Engineer: The target is a HIT family protein from Pseudomonadota: MIQFDINPRLEGDSLFVTDLPLCAVRLMKDANYPWLLLIPRAHDLIEIIDLEPDKQLQLMREIAQVSEALKVVTTCEKLNIGALGNQVSQLHVHVIGRFRDDPAWPGPVWGAVPPETYTPDKSEHLIAKLRDQLSG

The starting design is a 94-residue minibinder: RNPRVTLAIDGDESSVSVDGVPVDARVTLSDDGKEATYAFTLPNGETYSLVVPEVDEIMRKYREGADYIPAHARLYRGDELIVEASNQFRREDQ

Structure prediction before any mutation:
């Protein structure tokens, strides 16, 4: 028997953007920050070192690609990149656009302010721009 | 709050559960047999569709015993897309 789950914690808290060769790219639902997730399409991955070495290199290439796309689309002043995983153990990498006037600056975004909901128009527009940047 | 939907495939049978509870889903295939739609209604009267492309490839890989079975799925409430996800199937005993 095989199972496919829709709306695990990561997918419930985020919106699908596009697929890259290794990762699904998702947008976190918190409108305070342009906040992307990269999730390798594999089960039983907890840490980056659980990937084969060639896949670790591919993950880094995709982080860089997403980072460039996010800078182009949002003109953010800084990126924060990290893999935490203390609440959701499935491997996922955050790529977050930061501005000196964002609500958490200069600290990390986690726990800084209550999440703000995207309007559908704003999230759809941002996702469309990101897809255009990532599909080339 | 979006429901958690699970698609299970066991042999030639498929089933859908919502938040761990089985639901009665109607399955339709596209004319070319490549896309499946699982339609169900929850007790609150809301109707849902889980749309899974490339089910022919999923089933071929499943029958071959492949370890990697990627899937993309779209979940609709009525005609509104509420979740779109890409990952892979997991084997129950792995």
């Amino acid at each position: 028997m095989i199972q496919f789950d829709i709306n695990p914690r990561l997918e419930g808290d985020s919106l699908f953007v596009t697929d890259l060769p290794l990762c699904a790219v998702r947008l976190m639902k918190d409108a305070n920050y342009p906040w992307l997730l990269l999730i390798p399409r594999a089960h039983d991955l907890i840490e980056i070192i659980d990937l084969e070495p060639d896949k670790q290199l591919q993950l880094m290439r995709e982080i860089a690609q997403v980072s460039e796309a996010l800078k182009v689309v949002t003109t953010c002043e800084k990126l924060n990149i990290g893999a935490l995983g203390n609440q959701v153990s499935q491997l996922h990498v955050h790529v977050i656009g930061r501005f000196r006037d964002d609500p958490a600056w200069p600290g990390p975004v986690w726990g800084a302010v209550p999440p703000e909901t995207y309007t559908p128009d704003k999230s759809e527009h941002l996702i469309a721009k990101l897809r255009d940047q990532l599909s080339g | 709050r979006n429901p958690r939907v699970t698609l299970a495939i066991d042999g030639d049978e498929s089933s859908v559960s919502v938040d761990g509870v089985p639901v009665d889903a109607r399955v339709t295939l596209s004319d070319d047999g490549k896309e499946a739609t699982y339609a169900f209604t929850l007790p609150n009267g809301e109707t849902y569709s889980l749309v899974v492309p490339e089910v022919d490839e999923i089933m071929r890989k499943y029958r071959e015993g492949a370890d990697y079975i990627p899937a993309h799925a779209r979940l609709y409430r009525g005609d509104e897309l509420i979740v779109e996800a890409s990952n892979q199937f997991r084997r129950e005993d792995q």

Where do they meet?

Analyst: Binder strand 1 pairs with the backbone of target I2, F4 and I6. Binder strands 6 and 7 cover this segment's hydrophobic side chains and reach target F16, D19 and the loop around H43. Structures and binding effects alike come from a computational model, not from measurement.

Engineer: The first binder mutant has A to E at position 8, I to L at 9, P to E at 53 and F to L at 89. What happens?

Analyst: Predicted affinity falls sharply, and the binder cannot be placed reliably. Originally, A8 and I9 on strand 1 touch target M1 and I2, F89 on strand 7 covers target I2, Q3 and F4, and P53 has no lasting contact. Losing the aromatic ring may matter, but its share is unknown.

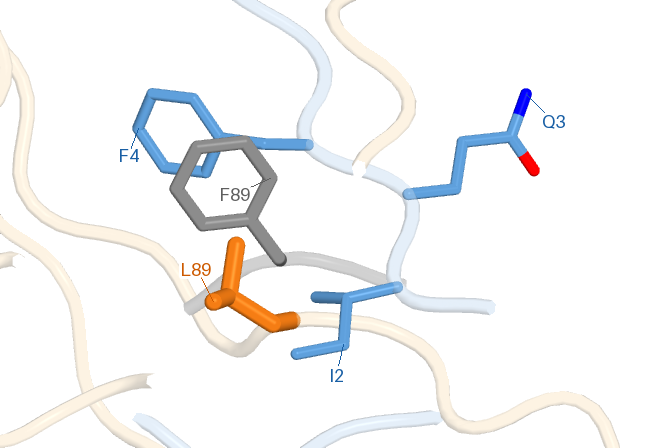
F to L at position 89 beside target I2, Q3 and F4, with the old side chain gray, the new orange and the target blue. The close-ups each come from a single predicted structure, whose polar contacts are dashed; the description keeps to bonds found in a majority of the models.

Engineer: And A to M at position 73, on strand 6?

Analyst: It is predicted to be tolerated, with no clear gain, so the starting design remains the running best. Both residues rest against target F4 and I6; the longer methionine finds no new partner.

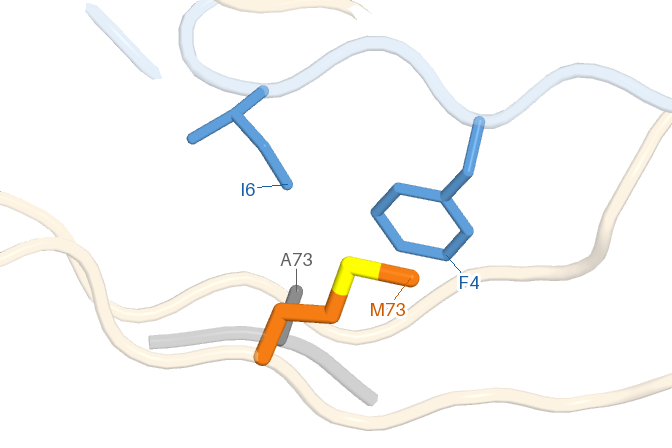
A to M at position 73, with target F4 and I6.

Engineer: What about I to L at position 9, D to E at 10, N to H at 87 and F to L at 89?

Analyst: The predicted effect is strongly negative. These residues on strands 1 and 7 originally enclose target M1 through F4. Even conservative swaps may spoil that fit, though the mutant has no dependable placement to confirm it.

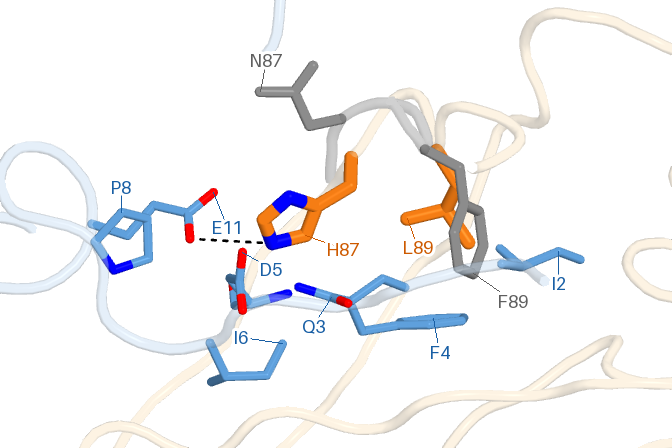
N to H at position 87 and F to L at 89, along target I2 through I6.

Engineer: Next is A to T at position 8, A to I at 73, F to V at 89 and R to Y at 90.

Analyst: This is predicted to be very damaging, and the new contacts are uncertain. Before, binder R90 pairs with the backbone of target Q3 and leans on target H43. F89 is again replaced by something smaller, which makes it a suspect, but only in combination.

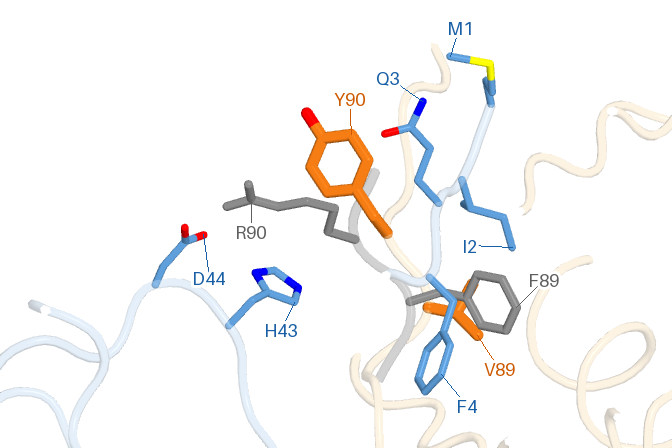
R to Y at position 90 and F to V at 89, overlaid on the earlier pose near target I2, Q3, F4 and H43.

Engineer: How about V to F at position 5, Y to W at 62, L to N at 75 and E to Y at 92?

Analyst: The modelled interaction gets far weaker, with no trustworthy arrangement. Originally V5 and L75 meet target I6, Y62 on the helix meets target I2, and E92 meets target M1 and Q3. Larger rings could crowd the site, and polar asparagine suits an isoleucine neighbor poorly.

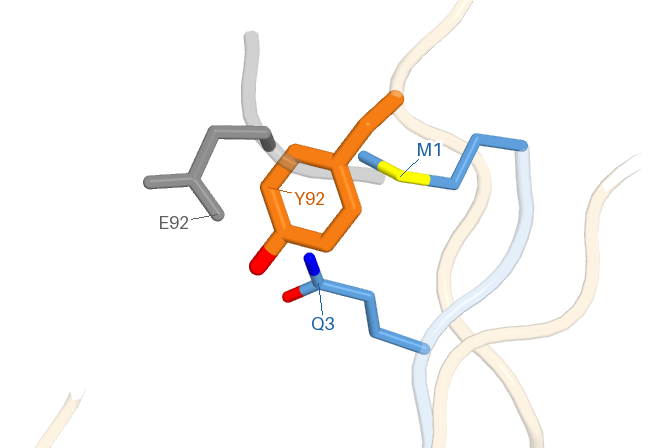
E to Y at position 92, with target M1 and Q3.

Engineer: What does V to I at position 83, on strand 7, do?

Analyst: Predicted affinity rises, making this the running best. Valine touches target I6, while isoleucine also reaches target E11, so its extra carbon plausibly fills spare room. Elsewhere, binder I69 settles against target I2.

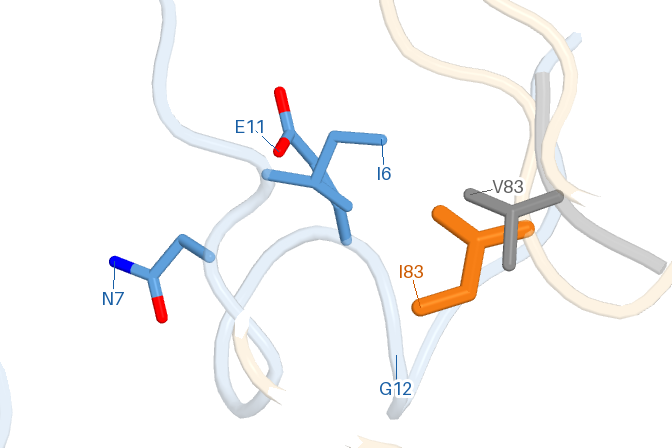
V to I at position 83, with target I6, N7, E11 and G12.

Engineer: Then come P to D at position 3, A to S at 8, Q to A at 88 and E to V at 92.

Analyst: The predicted effect is positive, and all four carry forward. Serine's hydroxyl lets S8 hydrogen bond to target Q3. A88 gives up glutamine's contacts along target R41 to H43 for a backbone hydrogen bond to H43. D3 still grazes target P8, and V92 keeps its contacts with target M1 and Q3. Binder H72 gains a bond to target D19, while Y68 and I69 lose contacts. No single mutation can take the credit.

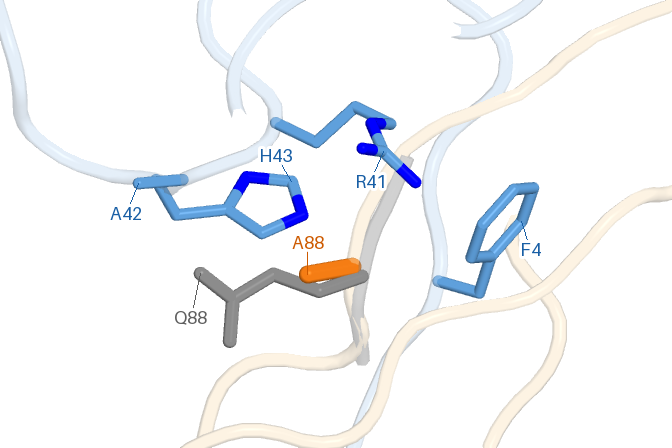
Q to A at position 88, with target F4, R41, A42 and H43.

Engineer: And E to D at position 84, on strand 7?

Analyst: The modelled interaction gets stronger, so D84 joins the running best. Both acids lie against target F16 and bond through their backbone to target R26, so local contacts don't explain it. Farther off, binder Y62 gains a hydrogen bond to the backbone of target M1, and R91 leaves target I2.

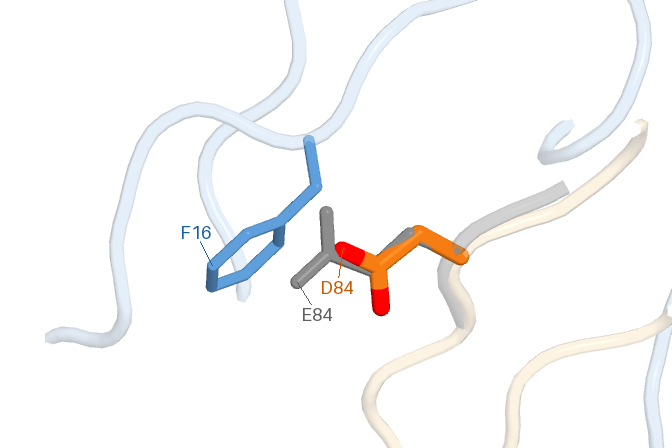
E to D at position 84, beside target F16.

Engineer: What of I to Y at position 69, I to F at 83, N to H at 87 and R to Q at 90?

Analyst: Predicted affinity drops steeply, and no binding geometry is convincing. In the running best, I69 skims target I2, I83 nestles among target I6, P8, E11 and G12, N87 bonds to the backbone of target D5, and R90 forms a salt bridge with target D44. Neutral glutamine cannot keep that bridge, and phenylalanine may be too bulky at 83.

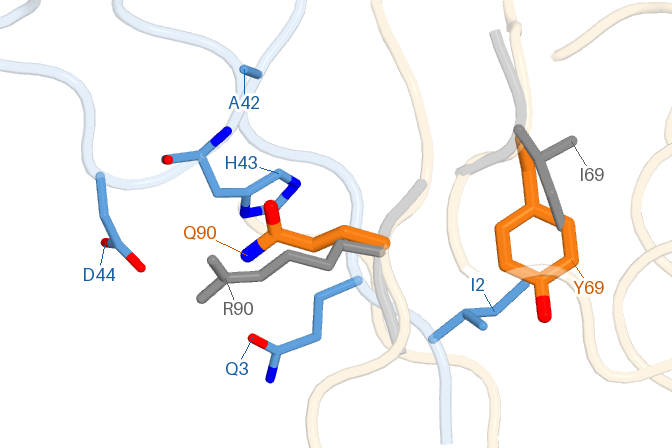
R to Q at position 90 and I to Y at 69, overlaid on the earlier pose near target I2, Q3, H43 and D44.

Engineer: Consider D to P at position 3, D to N at 24, and I to V at both 82 and 83.

Analyst: The predicted effect is heavily negative. V83 retains only target I6, and P3 loses aspartate's contact with target P8. Positions 24 and 82 have little or no contact to lose, so the two reversions are likelier causes. Binder Y62 and N87 also lose hydrogen bonds.

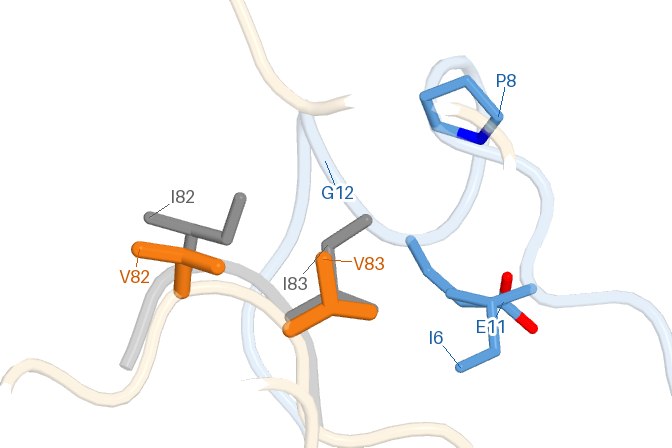
I to V at positions 82 and 83, with target I6, P8, E11 and G12.

Engineer: What about N to S at position 87, on strand 7?

Analyst: It is predicted to be highly damaging. Serine still touches target F4 but loses the bond to the backbone of target D5, presumably because it is too short. The hydrogen bonds from binder Y62 and A88 go too.

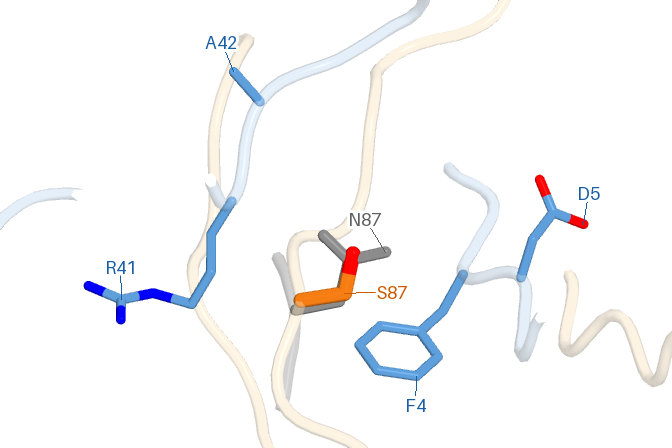
N to S at position 87, with target F4, D5, R41 and A42.

Engineer: And I to V at position 83 alone?

Analyst: The modelled interaction becomes much weaker. Valine reaches target I6, P8 and E11 but misses G12, and binder D84 and A85 slip off target F16 and F4. New contacts elsewhere don't compensate. Isoleucine seems to seat this whole stretch of strand.

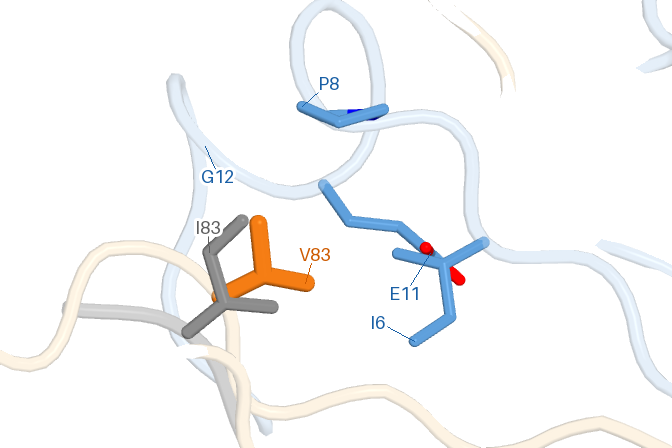
I to V at position 83, among target I6, P8, E11 and G12.

Engineer: How does I to E at position 69, on strand 6, fare?

Analyst: Predicted affinity falls. Isoleucine only brushes target I2, but glutamate makes no stable contact, and binder I9 stops packing against that residue too. A charge may disturb this hydrophobic edge.

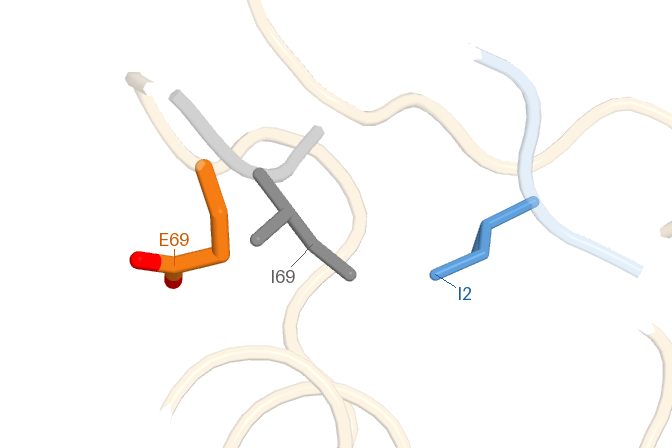
I to E at position 69, near target I2.

Engineer: What about A to L at position 73?

Analyst: The predicted loss is large. Leucine touches target F4 as alanine does, but binder Y62 and A88 lose their hydrogen bonds. Since methionine is tolerated in the starting design, size alone is a poor explanation; leucine's branching or the changed surroundings may matter.

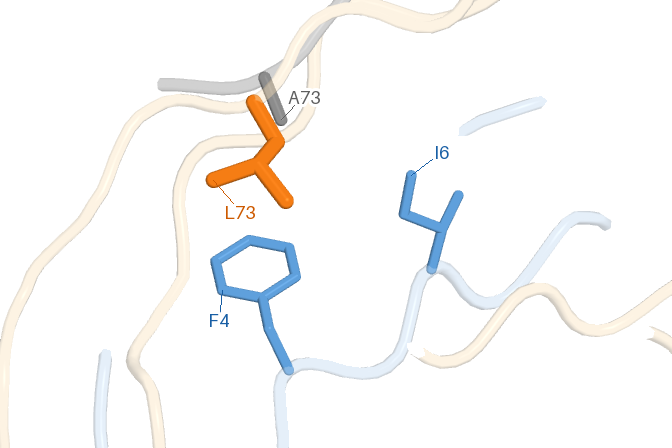
A to L at position 73, with target F4 and I6.

Engineer: And A to E at position 85, on strand 7?

Analyst: Predicted binding weakens greatly. Glutamate keeps alanine's contacts with target F4 and I6, but brings a negative charge onto that hydrophobic patch and close to target E11. Repulsion and the cost of shedding water probably both count.

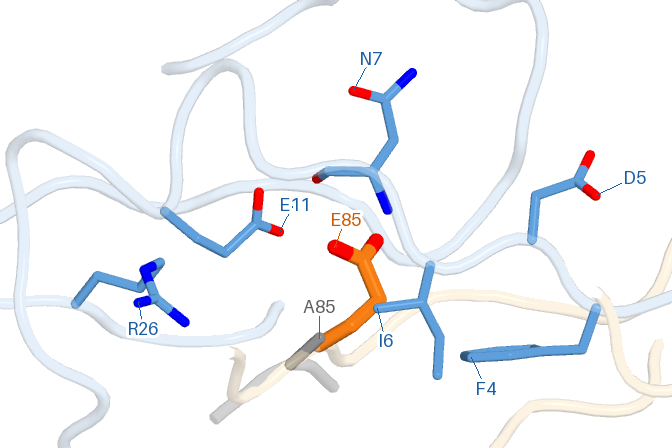
A to E at position 85, with target F4, I6 and E11.

Engineer: What happens with D to K at position 84?

Analyst: The predicted effect is negative. Lysine preserves the contacts with target F16 and R26, so the cause is unclear. It may be indirect, as binder H72 leaves target F16, A85 leaves target F4, and Y62 loses its bond.

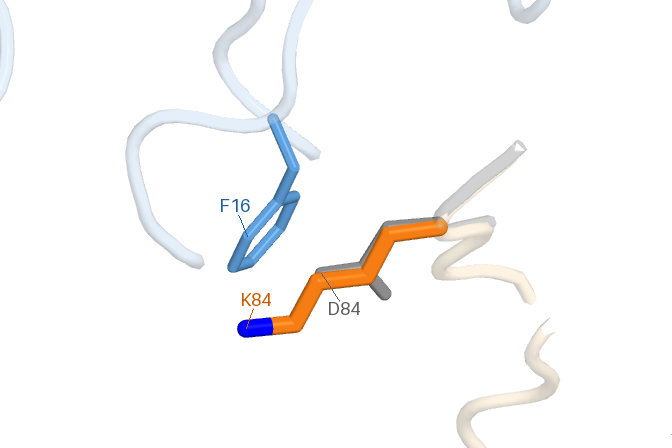
D to K at position 84, beside target F16.

Engineer: In the binder's opening loop, take R to I at position 1, N to I at 2 and D to R at 3, plus D to E at 10 on strand 1.

Analyst: Together they are predicted to be severely damaging. Binder I2 now rests on target P8, while R3 only skims it. Position 1 stays free and E10 still meets target M1, but binder Y62, D84 and A88 lose contacts. The charge reversal at 3 may contribute, though it isn't isolated.

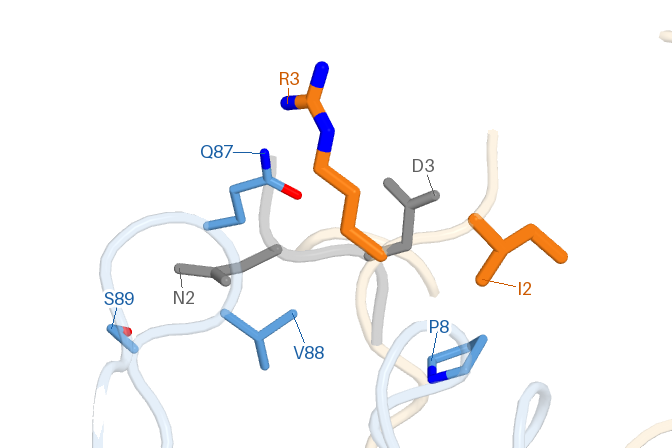
D to R at position 3 and N to I at 2, near target P8 and Q87.

Engineer: And D to Y at position 3 alone?

Analyst: Predicted affinity falls a long way. Aspartate sits against target P8, whereas tyrosine merely grazes target I6 and P8, and binder Y62 again loses its bond. With the proline and arginine mutants, this suggests a short acidic residue fits here.

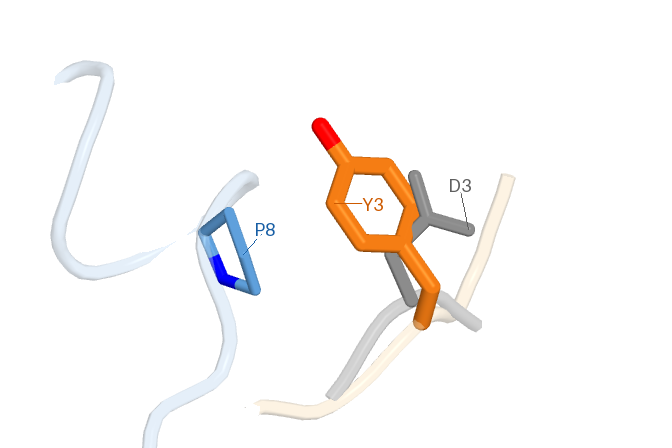
D to Y at position 3, beside target P8.

Engineer: Which design is best overall?

Analyst: The one carrying D3, S8, I83, D84, A88 and V92, predicted to bind far better than the start: RNDRVTLSIDGDESSVSVDGVPVDARVTLSDDGKEATYAFTLPNGETYSLVVPEVDEIMRKYREGADYIPAHARLYRGDELIIDASNAFRRVDQ

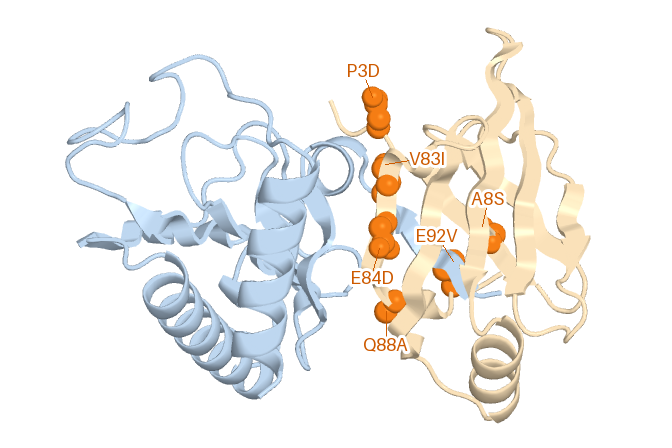
The final complex, with the target pale blue, the binder pale orange and side chains that differ from the start as orange spheres.

Engineer: So what does this target want from a binder?

Analyst: The predictions favor backbone pairing along target M1 to I6, supplied by binder V5, L7, I9, R90 and V92, with hydrophobic cover from I9, F89 and the small A73 and A85. Single mutants support isoleucine at 83, asparagine at 87 to reach the target backbone, and aspartate at 3 and 84. Binder S8 bonding to target Q3, R90 pairing with target D44 and Y62 bonding to target M1 look useful, though none is tested alone, nor is F89.

The predictions argue against shortening 83 or 87, glutamate at 69 or 85, leucine at 73, lysine at 84 and tyrosine at 3. Fit appears delicate here: a single carbon at 83 or 84 changes predicted affinity.